Biochemist: Which surface of the target does this antibody Fv cover?

Structural biologist: The target is a DUF3343 domain-containing protein from Fusobacterium, and the Fv lies across several strands, their neighbouring loops and one side of a helix. None of these binders has been made or tested; structures and binding effects alike are predictions.

Biochemist: The target sequence is MVLEERFLVVSAESTHLVIKVEKTLQGENIECRIIPLPTEISANCGLAIKLDENYLEKVKEIIEKENLEVKISLVEKKGFKKNIINL

The starting Fv is VH: EVQLVQSGAEVKKPGSSVKVSCKASGYTFSNYYISWVRQAPGQGLEWMGEIILFFGFAYYAQKFQGRVTITADESTSTAYMELSSLRSEDTAVYYCARDNSGSYDGFQYWGQGTLVTVSS VL: NFMLTQPHSVSESPGKTVTISCTRSSGSVGSYFVQWYQQRPGSAPTTVIYRNDQRPSGVPDRFSGSIDSSSNSASLTISGLKTEDEADYYCQSDDNFNLVAVFGGGTKLTVL

Numbering runs sequentially along each chain, with no antibody scheme. Binder residues are marked heavy or light, and the rest belong to the target. Does light asparagine 96 to histidine undermine what the starting design already does well?

Structural biologist: No, it builds on it, with a large predicted gain. In CDR-L3, light Asn96 hydrogen bonds to Glu22 and rests against Ile34. Histidine keeps the bond and also packs against Glu22, while light Leu99 takes up Ile34. Light Tyr32 reaches Lys23, though light Phe97 leaves Ile19. The ring probably fits this helix better. This mutant becomes the running best.

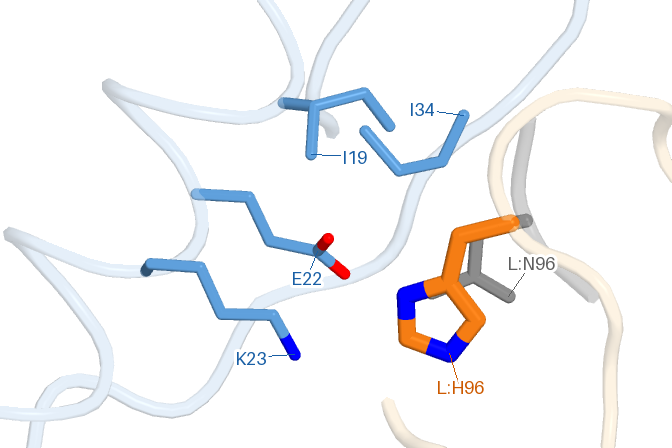
Light asparagine 96 to histidine, with the old side chain gray, the new one orange, and target Ile19, Glu22, Lys23 and Ile34 blue. These views use one predicted model apiece and draw its polar contacts as dashes; the text counts only contacts that most of the models share.

Biochemist: Is heavy tyrosine 104 to serine expected to increase affinity?

Structural biologist: No; a large decrease is expected. This CDR-H3 tyrosine lies against Arg33 and hydrogen bonds to Glu22 and the Ile34 backbone. Serine only grazes Gln26, and contacts elsewhere disappear, including heavy Phe57 with Pro36. It retains a hydroxyl but presumably lacks the necessary reach and bulk.

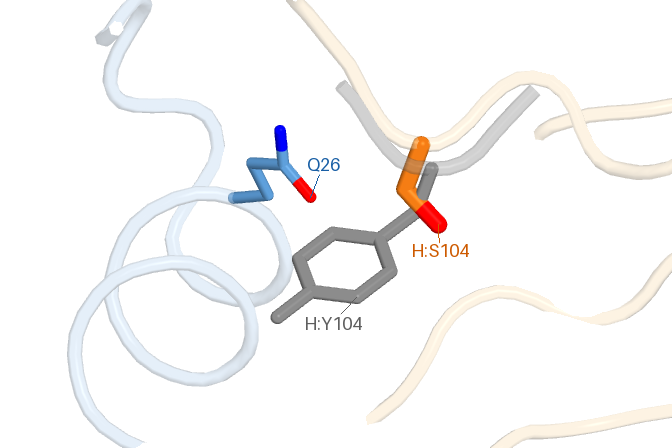
Heavy tyrosine 104 to serine near target Gln26, with the old binder laid onto the new pose.

Biochemist: Characterise the outcome of heavy phenylalanine 54 to methionine together with heavy tyrosine 104 to serine.

Structural biologist: Greatly impaired binding is predicted, in a different pose. Heavy Phe54, in CDR-H2, touches Glu5, Phe7, Val75, Lys77 and Lys82, whereas methionine finds no lasting partner. Heavy Ser104 settles against Gln26. Since that serine is very damaging alone, the methionine's share is unclear.

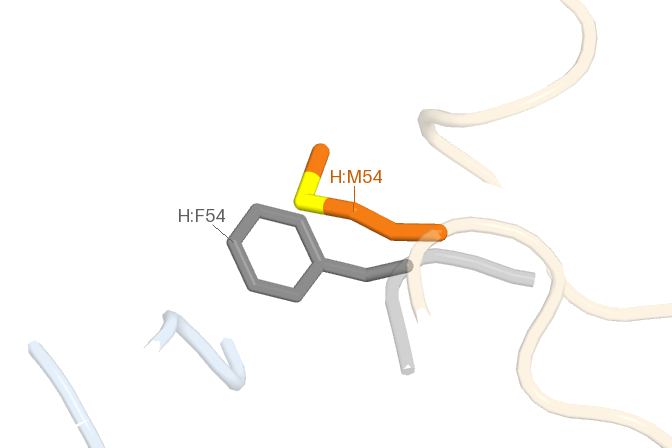
Heavy phenylalanine 54 to methionine, with the old binder laid onto the new pose.

Biochemist: True or false: heavy isoleucine 52 to methionine with heavy asparagine 100 to aspartate changes binding very little.

Structural biologist: False; predicted binding deteriorates sharply. In the running best, heavy Ile52 of CDR-H2 sits on Ile35 and Pro36, and heavy Asn100 of CDR-H3 makes a backbone hydrogen bond to Arg33. The mutant cannot be placed reliably, so its contacts offer no explanation.

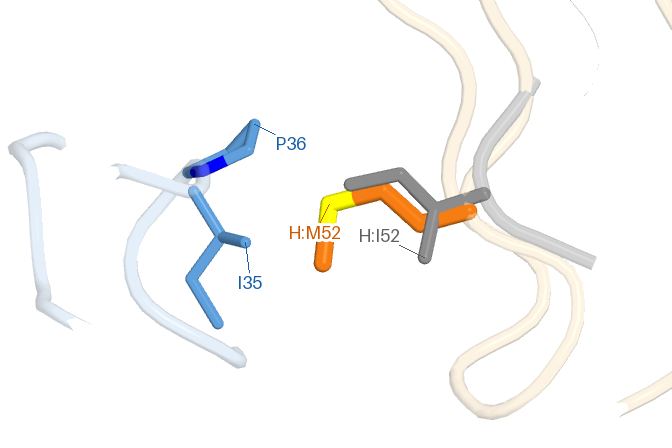
Heavy isoleucine 52 to methionine beside target Ile35 and Pro36.

Biochemist: Does heavy asparagine 31 to histidine with heavy tyrosine 33 to phenylalanine undermine the running best?

Structural biologist: No, the pair is predicted to build on it, and both CDR-H1 mutations are carried forward. Histidine packs against Glu5, which asparagine only brushes. Phenylalanine keeps the tyrosine's contacts with Arg33 and Ile35, suggesting the hydroxyl is dispensable. Elsewhere, heavy Ser101 gains packing with Lys50 and heavy Ser103 loses a backbone bond to Arg33. Neither mutation can be credited alone.

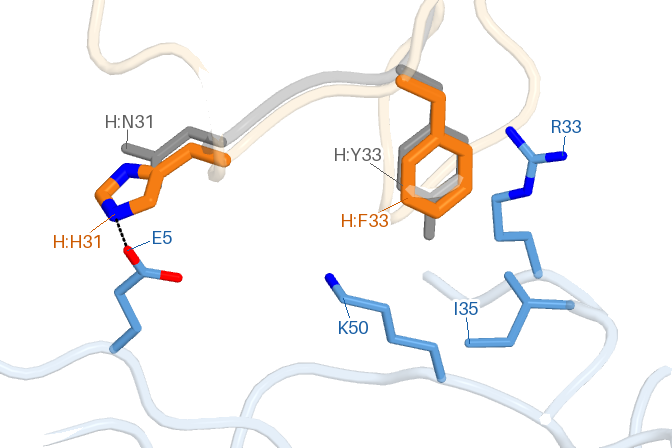
Heavy asparagine 31 to histidine and tyrosine 33 to phenylalanine, with target Glu5, Arg33, Ile35 and Lys50.

Biochemist: Should heavy asparagine 100 to aspartate with light tyrosine 32 to histidine increase affinity?

Structural biologist: No; a large decrease is expected. Aspartate keeps the backbone bond to Arg33, but the CDR-L1 histidine loses the tyrosine's contact with Lys23. Packing against Val75 and Lys50 also diminishes. The new charge, the smaller ring or both could be responsible.

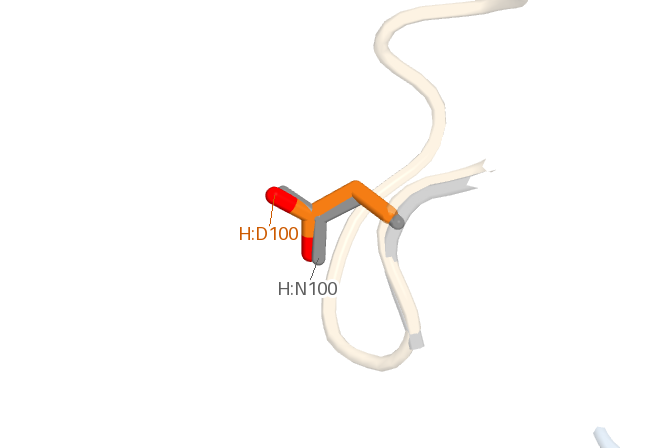
A close-up of heavy asparagine 100 to aspartate.

Biochemist: How would you characterise heavy glycine 102 to alanine?

Structural biologist: Essentially unchanged binding is predicted, so glycine stays. This CDR-H3 glycine skims Glu31, Cys32, Arg33 and Lys50. With alanine, the backbone hydrogen bonds to that of Cys32, apparently for little net benefit.

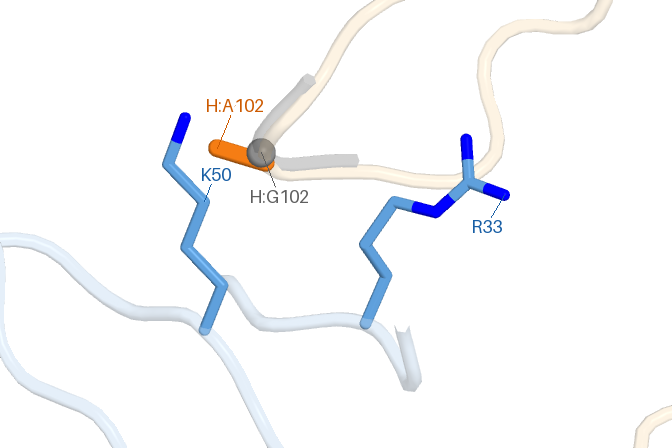
Heavy glycine 102 to alanine near target Arg33 and Lys50.

Biochemist: True or false: heavy phenylalanine 54 to glutamate changes binding very little.

Structural biologist: True, as modelled, and the running best stands. Glutamate keeps the Phe7 contact and forms a salt bridge with Lys50, but gives up the ring's other packing and brings negative charge near Glu5. These gains and losses may cancel.

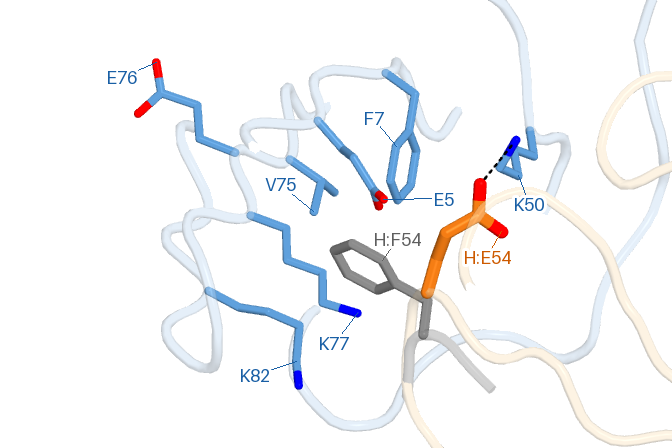
Heavy phenylalanine 54 to glutamate among target Glu5, Phe7, Lys50, Val75, Lys77 and Lys82.

Biochemist: Does heavy isoleucine 52 to phenylalanine undermine what the running best does well?

Structural biologist: Yes, it is predicted to weaken binding. The ring still touches Ile35 and Pro36, and some new contacts appear elsewhere, but heavy Glu50 loses its salt bridge with Arg33 and heavy Phe55 leaves Phe7. The extra bulk probably displaces its neighbours.

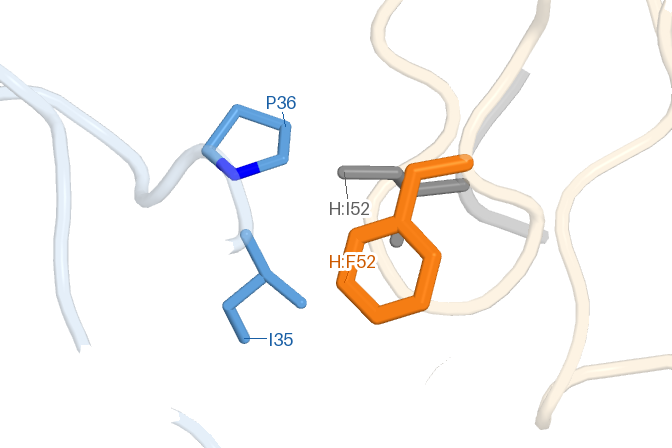
Heavy isoleucine 52 to phenylalanine beside target Ile35 and Pro36.

Biochemist: Is heavy serine 101 to glutamate expected to raise affinity?

Structural biologist: No; a decrease is expected. This CDR-H3 serine hydrogen bonds to Lys50 through both backbone and side chain. Glutamate replaces those bonds with a salt bridge, but also approaches Glu5. Repulsion and the lost bonds may outweigh the new attraction.

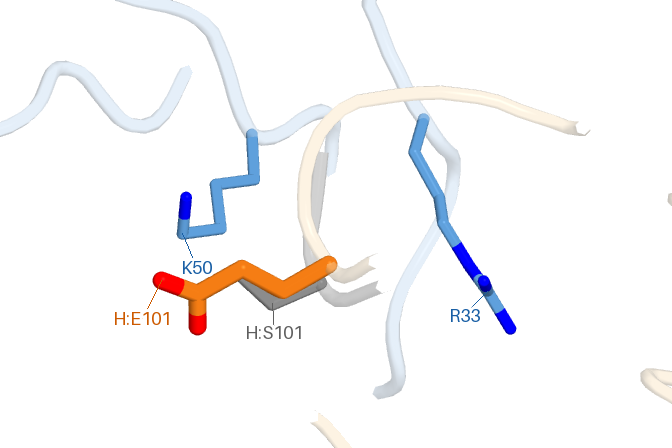
Heavy serine 101 to glutamate near target Arg33 and Lys50.

Biochemist: Characterise the outcome of heavy phenylalanine 57 to glycine.

Structural biologist: Severely impaired binding is predicted. This CDR-H2 ring covers Pro36 and Pro38, and the mutant has no dependable pose. Aromatic faces pair well with prolines, so glycine plausibly removes an anchor, and it may loosen the binder's loop too.

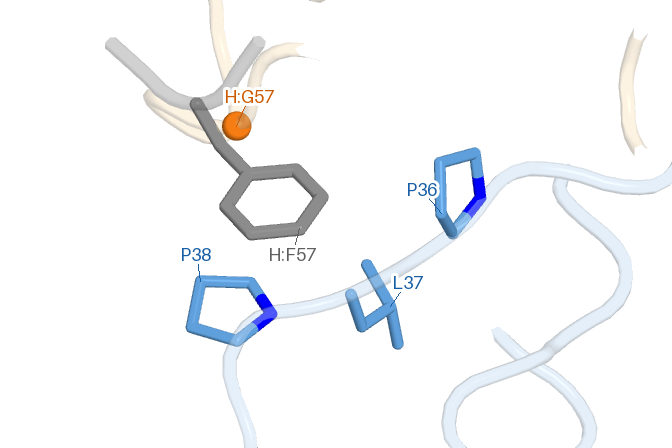
Heavy phenylalanine 57 to glycine, laid onto the earlier pose, with target Pro36, Leu37 and Pro38.

Biochemist: True or false: heavy phenylalanine 54 to aspartate changes binding very little.

Structural biologist: False; predicted binding improves, and this becomes the running best. Aspartate sheds much of the ring's packing but keeps Phe7, packs against Lys50 in a salt bridge, and makes a backbone hydrogen bond to Lys77. Heavy Phe55 picks up Lys82. The gain comes despite nearby Glu5 and the lost bond between heavy Tyr104 and Glu22. Glutamate also bridges to Lys50 without a gain, so the shorter side chain presumably fits better.

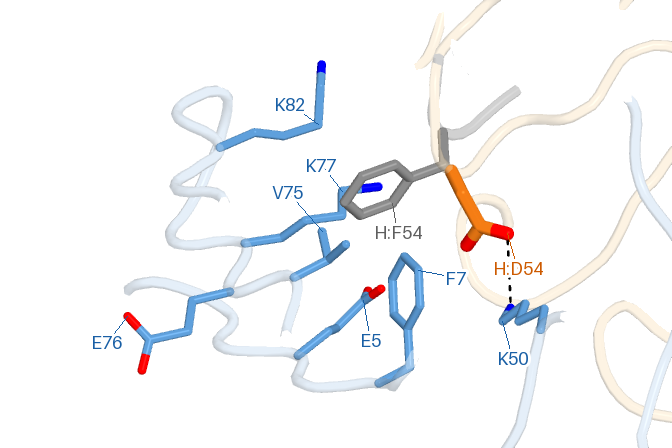
Heavy phenylalanine 54 to aspartate among target Glu5, Phe7, Lys50, Val75, Lys77 and Lys82.

Biochemist: Does heavy phenylalanine 55 to tyrosine undermine the running best?

Structural biologist: Yes, badly, according to the prediction. This CDR-H2 phenylalanine nestles among Phe7, Pro38, Glu40, Val75 and Lys82. An added hydroxyl might crowd that pocket or be buried without a partner, but the mutant's placement is too uncertain to tell.

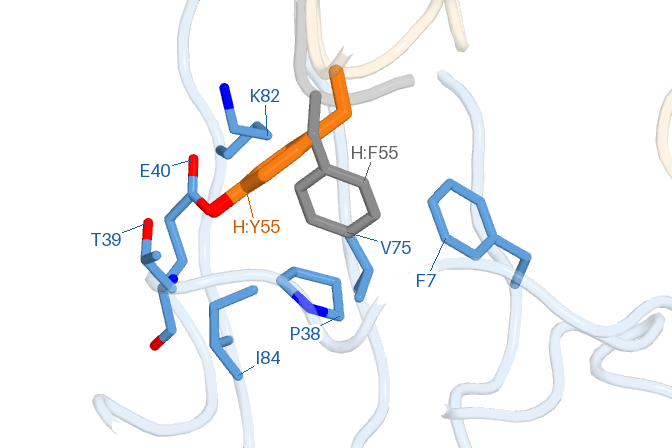
Heavy phenylalanine 55 to tyrosine, laid onto the earlier pose, with target Phe7, Pro38, Glu40, Val75 and Lys82.

Biochemist: Is heavy aspartate 54 to phenylalanine with heavy glycine 102 to tyrosine expected to increase affinity?

Structural biologist: No; little change is expected, and neither is kept. Phenylalanine trades the Lys50 salt bridge for its former broad packing. Where glycine makes only glancing contact, tyrosine reaches Phe7, Lys50, Leu51 and Asp52, and its backbone bonds to that of Cys32. It may offset the loss of aspartate, but no mutant isolates it.

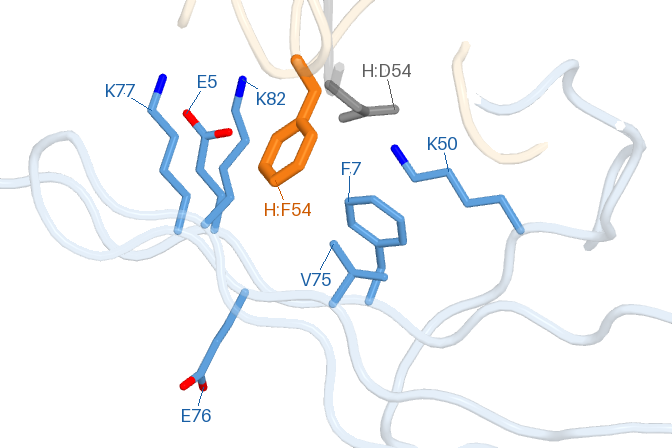
Heavy aspartate 54 to phenylalanine among target Glu5, Phe7, Lys50, Val75, Lys77 and Lys82.

Biochemist: Characterise heavy histidine 31 to asparagine with heavy isoleucine 52 to leucine.

Structural biologist: Impaired binding is predicted. Histidine hydrogen bonds to and packs against Glu5, while asparagine scarcely reaches it, and heavy Ser30 loses its bond there too. Leucine keeps Pro36 and adds Ile35. The looser hold on Glu5 is a plausible cause, though leucine's different branching could contribute.

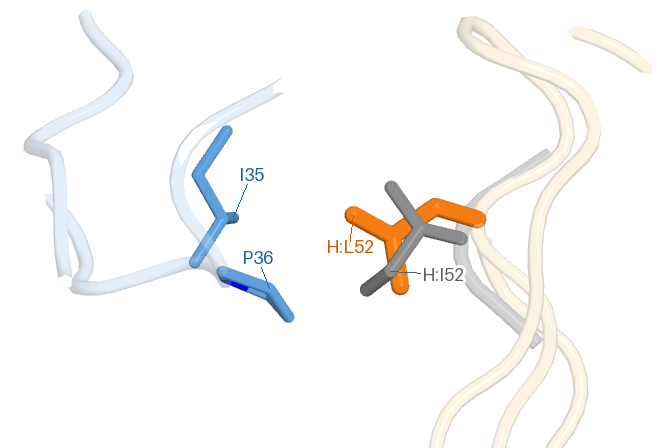
Heavy isoleucine 52 to leucine beside target Ile35 and Pro36.

Biochemist: Which design comes out best overall?

Structural biologist: The one combining light His96 with heavy His31, heavy Phe33 and heavy Asp54. It is predicted to bind far better than the start, with a confidently modelled interface.

Its sequence is VH: EVQLVQSGAEVKKPGSSVKVSCKASGYTFSHYFISWVRQAPGQGLEWMGEIILDFGFAYYAQKFQGRVTITADESTSTAYMELSSLRSEDTAVYYCARDNSGSYDGFQYWGQGTLVTVSS VL: NFMLTQPHSVSESPGKTVTISCTRSSGSVGSYFVQWYQQRPGSAPTTVIYRNDQRPSGVPDRFSGSIDSSSNSASLTISGLKTEDEADYYCQSDDHFNLVAVFGGGTKLTVL

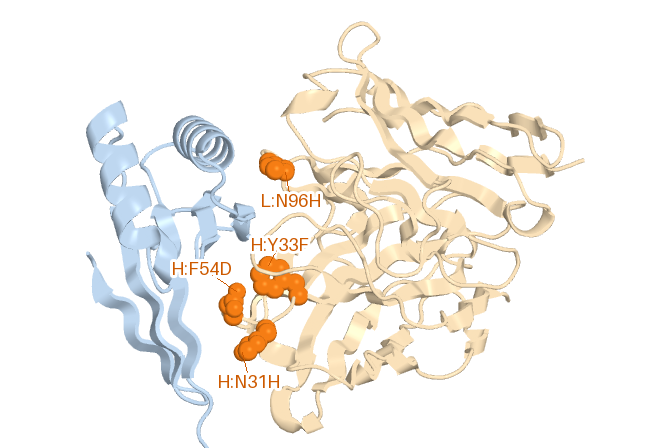
The whole final complex, with the target pale blue, the binder pale orange and side chains that differ from the start as orange spheres.

Biochemist: So what does this target want from a binder?

Structural biologist: The predictions favor hydrophobic cover from Arg33 to Pro38: tyrosine at heavy 104, phenylalanines at heavy 55 and 57, an aromatic ring at heavy 33, and isoleucine at heavy 52. Heavy Glu50 and heavy Asp99 pair with the charge of Arg33, though neither is varied here.

Around that centre, they favor well-fitted polar groups: histidine at light 96 against Glu22, a short acid at heavy 54 beside Lys50 and, judging only from paired mutations, histidine at heavy 31 against Glu5.

They disfavor removing the rings at heavy 57 or 104, adding a hydroxyl at heavy 55, and placing phenylalanine at heavy 52 or glutamate at heavy 101. Aspartate at heavy 100 is suspect, although it never appears alone. A new salt bridge is not enough by itself; it seems to help only when the side chain also suits the space and the neighbouring charges.